An antibody against this site on a bacterial DUF6922 domain-containing protein faces a mixed surface. Aromatic rings sit beside positively charged side chains and stretches of loop backbone, so the binder has to cover nonpolar patches without stranding polar groups. The structures and binding effects described here are computed, not measured, and may be mistaken.

Target sequence: MKSKIPENIAPCFWSYNIEDIDLKKDKEMVITRILNYGSPERIKWLYSVYAEDDVKDVVLNPGRGKWFKKVLNFWETMLKIEIPKSKKEKAIFRLDPF

Starting antibody Fv: VH: EVQLVESGGGLVQPGGSLRLSCAASEFTLSEYDMSWVRQAPGKGLEWVSVIYTNGSTHYADSVKGRFTISRDNSKNTLYLQMNSLRAEDTGVYYCARQRMGIPVYWGQGTLVTVSS VL: DIQMTQSPSSLSASVGDRVTITCQASQDIFYHLNWYQQKPGKAPKLLIFDLDDLVTGVPSRFSASGSGTDFTFTISSLQPEDIATYYCHQFFGNVTTFGQGTRLEIK

Modelled complex:
């Protein structure tokens, strides 16, 4: 099924062909991108597509290296969940030292 | 160590063309988003173009239609084809490797001078 | 496109001074602001990403804060090696832009 991603949401998917995004198949990616690059309007859209439990599940199992630290900390607090420490540390985007 | 080496800059007349190269070493170029950023003499940084890992591209309005970003994965090299050059295109051109939309590793730059 | 405006365009300060540079976005970019340092004749170097996260190895005298449209970069005690031009940078999805830069000199 083709996704209908609104104009103000589409910039979050800069490395994808928007027409190829499947909201069921690509749920983890979509939630991750919107939470990391979110605005109030983008977050509202996210919750119009997914239940809060879907969002919690993604944040509890965050993709390796795909999260800004401040963002992941924020959503852990807002969703009232506790991410296992080792998973959280692996998920945080880090820049290589020089 | 990660290295990016730009080349292909030089003096060119308005309306001319140049192709810039950025040779990457110690990493696979196709696994990262890559960008070009330029800097006019004594001026600030200006983003020019990006190529994403899936091959999609974007351009600043000032260069759209005149510049083409591309890569050759077999040579681990990024390119910027610059056509219809103008004096305002003069500057140092950097290639950069991005992470999460952020230019992190930069080359040394190559100078492009466009003058009549 | 999102315009980024830095203030001041240049400033002079003494070693040990607290230095503050501001950056204003033309629209709300939330936390998605980065700071670069560029020394003469060198490529830019990323110092701070995602609002206030220091790149590993960057001295703790560098910090940044803000949100929305108004952002601040601070050097708590200026050192001679901090002489450079500083740029703010945003990436909020597909569009990316730099501020015009702030040249910092020793008085």
């Amino acid at each position: 099924m083709k996704s209908k991603i609104p104009e103000n949401i589409a910039p979050c998917f800069w490395s994808y062909n928007i027409e190829d995004i499947d909201l069921k198949k690509d749920k983890e990616m979509v939630i991750t991108r919107i939470l990391n690059y979110g605005s109030p309007e983008r977050i509202k859209w996210l919750y119009s597509v997914y239940a809060e439990d879907d969002v919690k599940d993604v944040v509890l199992n965050p993709g390796r290296g795909k999260w800004f630290k401040k963002v992941l900390n924020f959503w852990e607090t807002m969703l009232k969940i506790e991410i296992p420490k080792s998973k959280k540390e692996k998920a945080i985007f880090r820049l290589d030292p020089f | 160590e990660v290295q990016l080496v730009e080349s292909g800059g030089g003096l060119v007349q308005p309306g001319g063309s140049l192709r810039l190269s950025c040779a990457a070493s110690e990493f696979t170029l196709s696994e990262y988003d890559m960008s070009w950023v330029r800097q006019a003499p004594g001026k600030g940084l200006e983003w020019v173009s990006v190529i994403y890992t899936n091959g999609s591209t974007h351009y600043a309005d000032s260069v759209k239609g005149r510049f083409t970003i591309s890569r050759d994965n077999s040579k681990n090299t990024l390119y910027l084809q610059m056509n219809s050059l103008r004096a305002e295109d003069t500057g140092v051109y950097y290639c950069a490797r991005q992470r999460m939309g952020i230019p992190v590793y930069w080359g040394q730059g190559t100078l492009v001078t466009v003058s009549s | 496109d999102i315009q980024m405006t830095q203030s001041p365009s240049s400033l002079s300060a003494s070693v040990g001074d607290r230095v503050t540079i501001t950056c204003q976005a033309s629209q709300d970019i939330f936390y998605h602001l980065n700071w670069y340092q560029q020394k003469p004749g060198k490529a830019p170097k990323l110092l701070i990403f995602d609002l206030d996260d220091l790149v590993t190895g960057v001295p703790s005298r560098f910090s940044a804060s803000g949100s929305g449209t108004d952002f601040t970069f601070t050097i708590s005690s200026l050192q001679p090696e901090d002489i450079a031009t500083y740029y703010c940078h945003q990436f909020f999805g597909n569009v990316t832009t730099f501020g015009q830069g702030t040249r910092l000199e020793i008085k």

Binder residues are marked HC (heavy chain) or LC (light chain), and unmarked residues belong to the target. Numbering runs sequentially along each chain. Every step edits the template, the best design so far.

## Step 1: HC Met100→Lys, LC Phe92→His

HC Met100 in CDR-H3 lies against Lys66, Phe68 and Phe93, its backbone hydrogen-bonded to Tyr37. LC Phe92 in CDR-L3 touches Arg42. Predicted affinity comes out ahead of the template's, and both edits are kept.

HC Lys100 retains only Phe68 and Phe93, while LC His92 hydrogen-bonds to the backbone of Tyr37 and Gly38 and, through its own backbone, to Arg42. These polar contacts may explain the gain, although neither edit is tested alone.

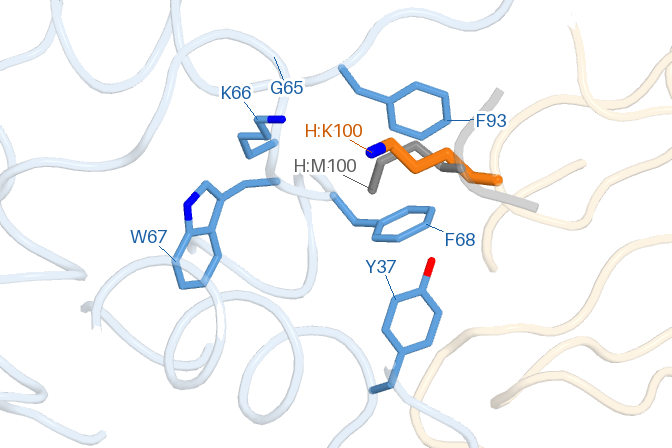
HC Met100→Lys, with the old side chain gray, the new one orange, and target residues including Tyr37, Phe68 and Phe93 blue. In every panel, a dashed line is a polar contact in that particular model; only those that persist from model to model count as bonds in the text.

## Step 2: HC Tyr105→Leu, LC Phe30→Tyr

HC Tyr105 in CDR-H3 touches Phe98 and hydrogen-bonds to the Pro97 backbone. LC Phe30 in CDR-L1 rests against Val71 and Phe74. With these edits, predicted binding worsens, and the template stands.

HC Leu105 loses the hydrogen bond, and LC Tyr30 moves to Ser39 and Pro40, perhaps because its hydroxyl suits the nonpolar patch poorly.

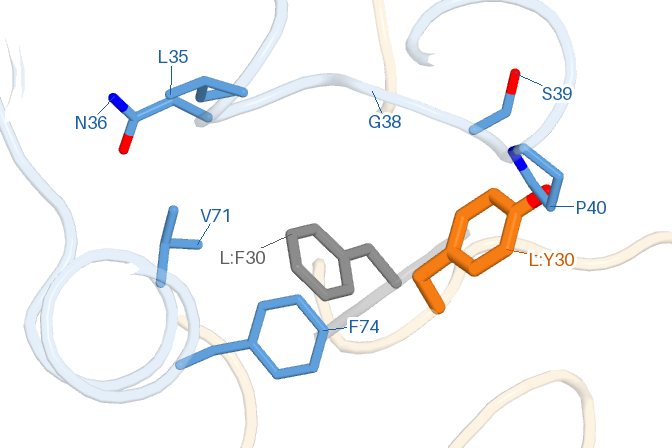
LC Phe30→Tyr with Ser39, Pro40, Val71 and Phe74.

## Step 3: HC Tyr32→Leu, LC Gly93→Gln

HC Tyr32 in CDR-H1 grazes Asp96, and LC Gly93 in CDR-L3 brushes Pro11, Trp14 and Tyr37. The variant is predicted to bind far less strongly than the template and is dropped.

HC Leu32 makes no lasting contact. LC Gln93 hydrogen-bonds to Arg42, but neighboring LC His92 loses its bond to Gly38, suggesting that replacing glycine may disturb the loop.

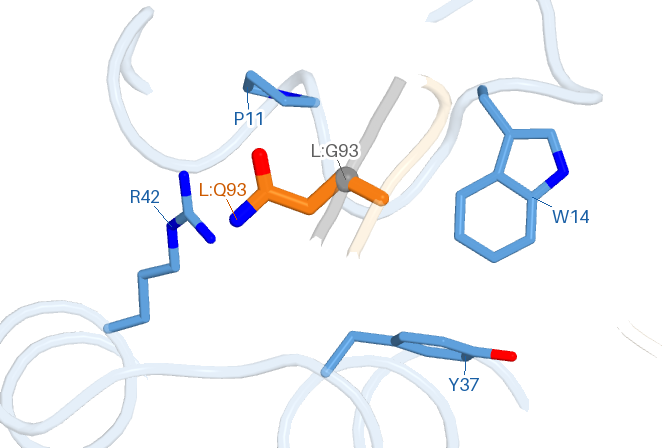
LC Gly93→Gln with Pro11, Trp14, Tyr37 and Arg42.

## Step 4: LC Leu51→Val, LC His92→Leu, LC Asn94→Asp

LC Leu51 in CDR-L2 touches Lys70. In CDR-L3, LC His92 bonds to Tyr37, Gly38 and Arg42, and LC Asn94 meets Pro11 and Trp14. Computed affinity comes out about even, leaving the template unchanged.

LC Val51 leaves Lys70, LC Leu92 only skims the target, and LC Asp94 touches just Pro11. The contacts do not explain why these losses are tolerated.

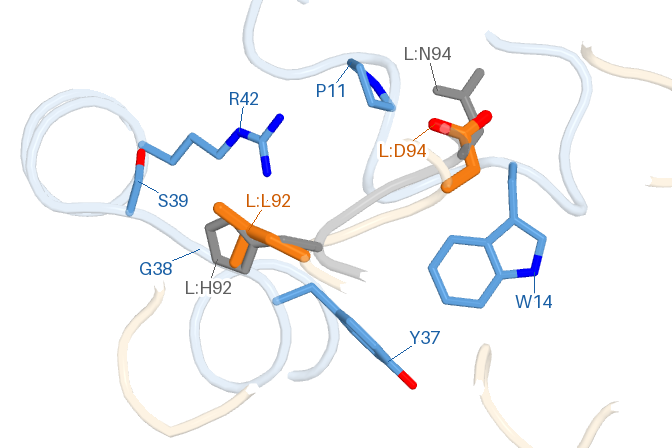
LC His92→Leu and LC Asn94→Asp with Pro11, Trp14, Tyr37 and Arg42.

## Step 5: LC Tyr31→Phe, LC Leu51→Val

LC Tyr31 in CDR-L1 covers Lys70, Val71 and Phe74, and LC Leu51 also touches Lys70. Modelled binding improves, and both edits enter the template.

Both new residues keep these partners, and HC Ile102 gains Leu95. Removing a hydroxyl may make the ring easier to bury, though the valine could also contribute.

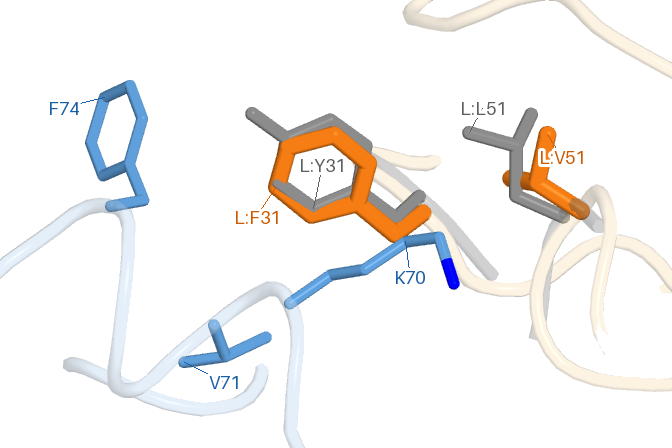
LC Tyr31→Phe and LC Leu51→Val with Lys70, Val71 and Phe74.

## Step 6: HC Lys100→Leu, LC His32→Pro, LC His92→Phe

HC Lys100 contacts Phe68 and Phe93. LC His32 in CDR-L1 touches Tyr37 and Phe68 and hydrogen-bonds to the Asn36 backbone, while LC His92 bonds to Tyr37, Gly38 and Arg42. The variant is expected to bind much less strongly and is discarded.

The binder shifts. HC Leu100 keeps both rings, but LC Pro32 loses Asn36, LC Phe92 turns to Pro11, and LC Phe30 leaves Val71 and Phe74. The lost LC hydrogen bonds may have helped orient the loops.

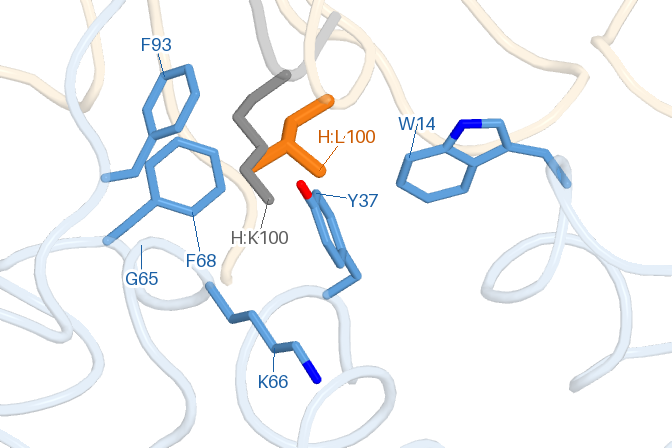
HC Lys100→Leu with Tyr37, Phe68 and Phe93.

## Step 7: LC His32→Asn, LC Asp53→Thr

LC His32 engages Asn36, Tyr37 and Phe68, and LC Asp53 in CDR-L2 forms salt bridges with Lys69 and Lys70. Predicted affinity falls far behind, so the template stays.

The variant cannot be placed reliably on the target, leaving its contacts unknown. Losing a negative charge beside the lysines is one possible cause.

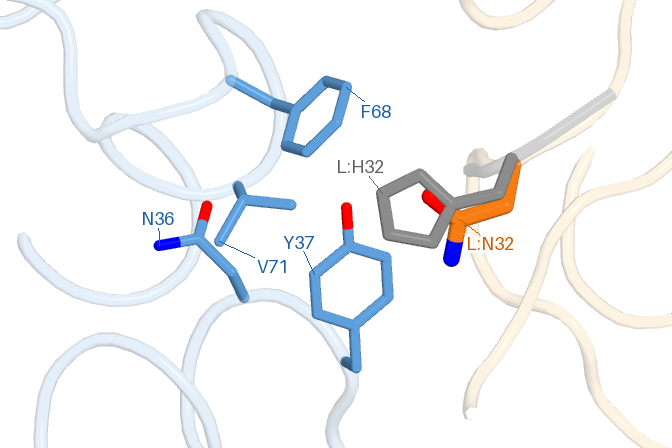
LC His32→Asn, overlaid on the template's pose, with Asn36, Tyr37 and Phe68.

## Step 8: HC Tyr52→Phe, LC Asn94→Pro, LC Val95→Ile

HC Tyr52 in CDR-H2 touches Trp14 and Ser15, hydrogen-bonding to the former. LC Asn94 bonds backbone to backbone with Pro11, and LC Val95 has no regular partner. Predicted binding improves, and all three edits carry forward.

HC Phe52 keeps Trp14, LC Pro94 lies against Pro11 and Trp14, and LC Ile95 stays off the target. A more nonpolar enclosure of Trp14, or a loop stiffened by proline, may outweigh the lost hydrogen bonds.

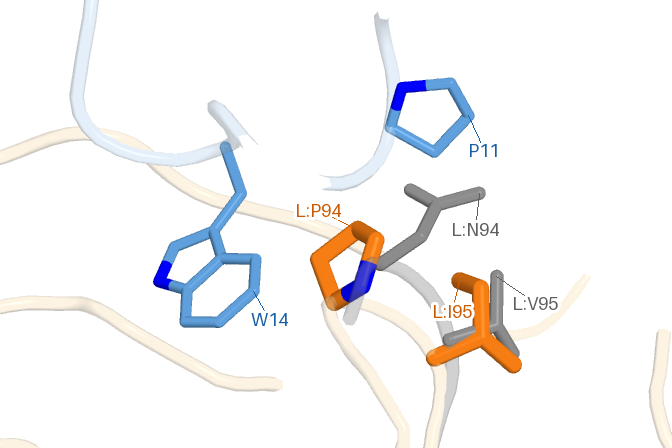
LC Asn94→Pro and LC Val95→Ile with Pro11 and Trp14.

## Step 9: LC Phe31→Leu, LC Asp53→Glu

LC Phe31 spans Lys70, Val71 and Phe74, and LC Asp53 pairs with Lys69 and Lys70. The variant is computed to bind less strongly and is set aside.

LC Leu31 misses Phe74, and LC Glu53 pairs only with Lys69. Either the missing ring or the altered reach of the acid could be responsible.

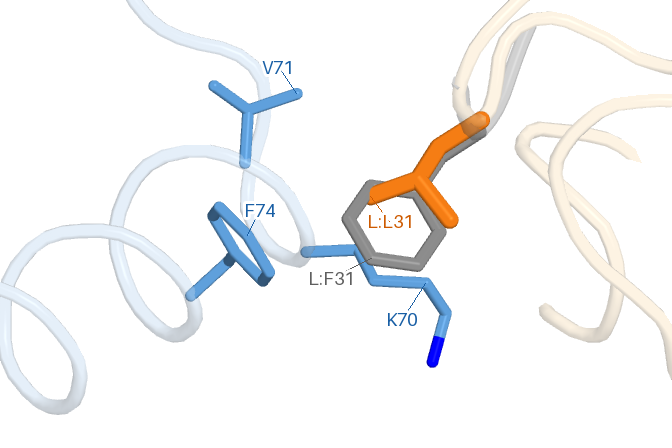
LC Phe31→Leu with Lys70, Val71 and Phe74.

## Step 10: LC Asp28→Leu, LC Phe91→Glu

LC Asp28 in CDR-L1 touches Pro40, and LC Phe91 in CDR-L3 meets Trp14 and Tyr37. Modelled affinity comes out roughly level, and the template is retained.

LC Leu28 disengages, LC Glu91 touches Phe68, and LC Asp50 trades Phe68 and Phe93 for a hydrogen bond to the Lys70 backbone. The rearrangement may offset the losses.

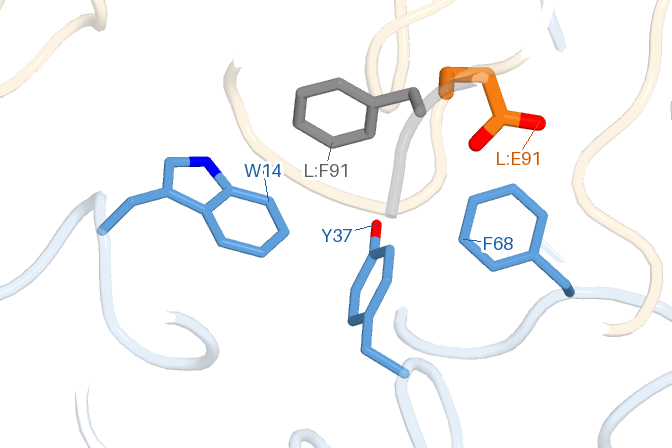
LC Phe91→Glu with Trp14, Tyr37 and Phe68.

## Step 11: HC Arg99→Gly, LC Gly93→Arg

HC Arg99 in CDR-H3 lies along Phe93 and Leu95 and hydrogen-bonds to the Arg94 backbone. LC Gly93 grazes Pro11 and Trp14. Predicted binding worsens sharply, and neither edit is kept.

HC Gly99 hardly reaches the target. LC Arg93 touches Trp14, but HC Ser56 loses its bond to that residue's backbone. Both lost packing and crowding near Trp14 are plausible causes.

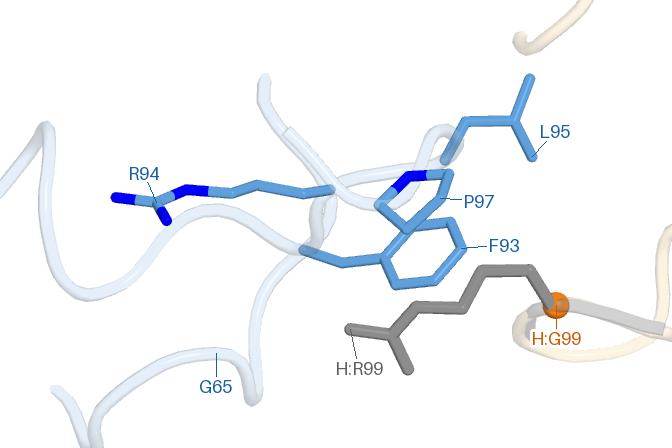
HC Arg99→Gly with Phe93, Arg94 and Leu95.

## Step 12: HC Gly101→Leu, LC His32→Asn

HC Gly101 in CDR-H3 has no persistent contact, while LC His32 engages Asn36, Tyr37 and Phe68. The variant is predicted to bind more strongly and becomes the template.

HC Leu101 reaches Trp14, HC Lys100 gains Tyr37 and Lys66, and HC Ile102 gains Phe68, so a better-seated CDR-H3 is a likely contributor. LC Asn32 keeps Tyr37 and the Asn36 hydrogen bond. Its acceptance here points to LC Asp53→Thr as the liability in step 7, although the templates differ.

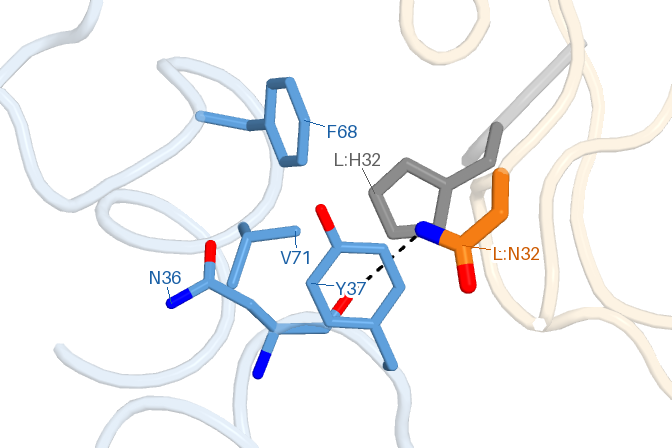
LC His32→Asn with Asn36, Tyr37 and Phe68.

## Step 13: HC Ile102→Gly, LC Phe31→Leu

HC Ile102 in CDR-H3 rests on Phe68, and LC Phe31 covers Lys70, Val71 and Phe74. Computed affinity comes out far behind, and the template stands.

HC Gly102 loses contact, LC Leu31 keeps only Lys70, and framework residue LC Phe49 parts from Phe68. Reduced cover on both nonpolar patches probably accounts for the drop.

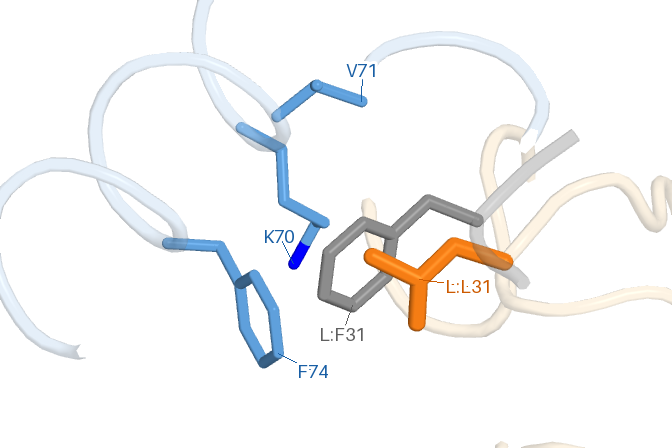
LC Phe31→Leu with Lys70, Val71 and Phe74.

## Step 14: LC Asp52→Ser, LC Thr56→Lys

In CDR-L2, LC Asp52 forms a salt bridge with Lys70, and LC Thr56 hydrogen-bonds to Asp96. Predicted binding holds about steady, and the edits are not adopted.

Both replacements merely brush those partners. The original interactions may add little because water competes for them.

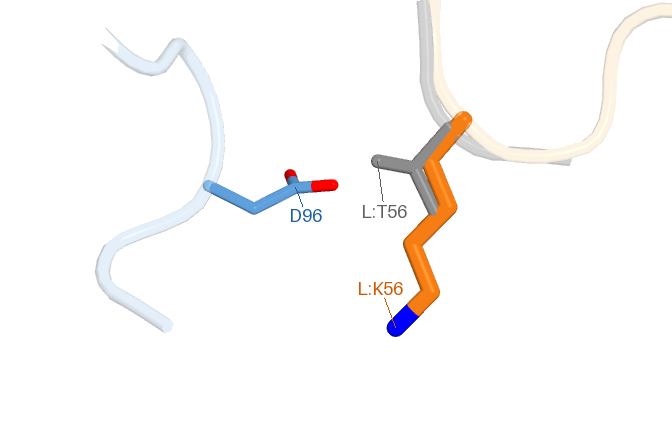
LC Thr56→Lys with Asp96.

## Step 15: HC Arg99→Gln, LC His92→Leu

HC Arg99 contacts Phe93 and Leu95, while LC His92 touches Tyr37 and Gly38 and hydrogen-bonds to Arg42. The variant is expected to bind about as strongly as the template, which remains in place.

HC Gln99 keeps both partners and bonds to the Asp96 backbone. LC Leu92 lies against Tyr37, Ser39 and Arg42, its backbone bonded to the last. Neither the arginine's charge nor the histidine's ring appears essential.

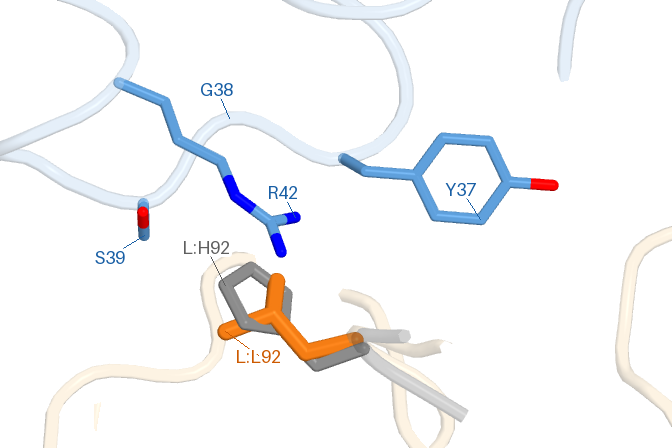
LC His92→Leu with Tyr37, Gly38, Ser39 and Arg42.

## Step 16: HC Phe52→Tyr, HC Leu101→Asp

HC Phe52 and HC Leu101 both lie against Trp14. Modelled binding worsens, and the edits are dropped.

Both replacements still touch Trp14, and HC Asp101 adds a hydrogen bond to it. That bond may not repay the cost of stripping water from a carboxylate and a hydroxyl.

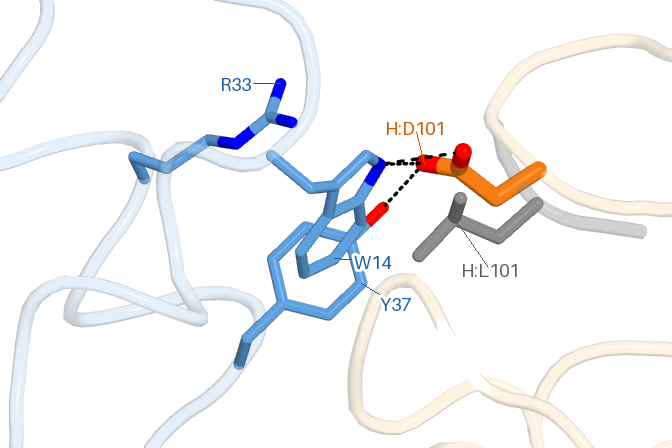
HC Leu101→Asp with Trp14, Arg33 and Tyr37.

## The resulting design and its interface

The best design comes from step 12 and is predicted to bind far better than the start, with a confidently modelled interface. Its HC edits are Tyr52→Phe, Met100→Lys and Gly101→Leu. Its LC edits are Tyr31→Phe, His32→Asn, Leu51→Val, Phe92→His, Asn94→Pro and Val95→Ile.

Final sequence: VH: EVQLVESGGGLVQPGGSLRLSCAASEFTLSEYDMSWVRQAPGKGLEWVSVIFTNGSTHYADSVKGRFTISRDNSKNTLYLQMNSLRAEDTGVYYCARQRKLIPVYWGQGTLVTVSS VL: DIQMTQSPSSLSASVGDRVTITCQASQDIFFNLNWYQQKPGKAPKLLIFDVDDLVTGVPSRFSASGSGTDFTFTISSLQPEDIATYYCHQFHGPITTFGQGTRLEIK

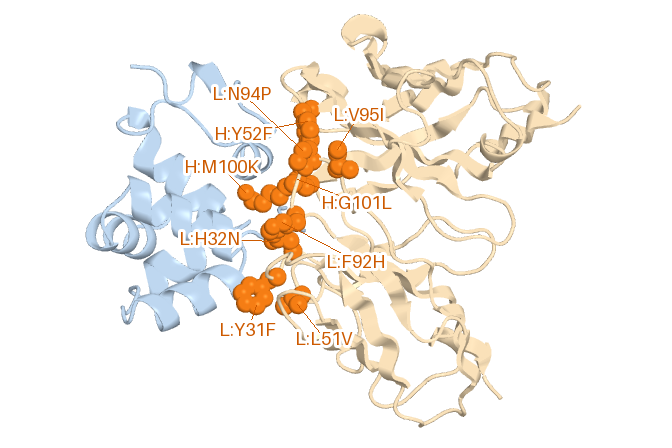
The final complex, with the target pale blue, the binder pale orange, and side chains that differ from the start as orange spheres.

Because edits are always combined, preferences at single positions are inferences. The predictions favor nonpolar cover for the target's rings: LC Phe30 and LC Phe31 over Val71 and Phe74; HC Phe52, HC Leu101 and LC Pro94 around Trp14; and HC Ile102, LC Phe49 and the long side chains at HC 99 and HC 100 across Phe68, Phe93 and Leu95. Alongside this they favor LC Asp53 near Lys69, histidine or asparagine at LC 32 to bond with the Asn36 backbone, and histidine or leucine at LC 92. LC positions 28, 52, 56 and 91 appear more tolerant.

The predictions argue against adding polar groups to the cover at LC 30, HC 52 and HC 101, shrinking LC Phe31, cutting HC 99 or HC 102 back to glycine, placing proline at LC 32, and replacing LC Gly93 with a long side chain.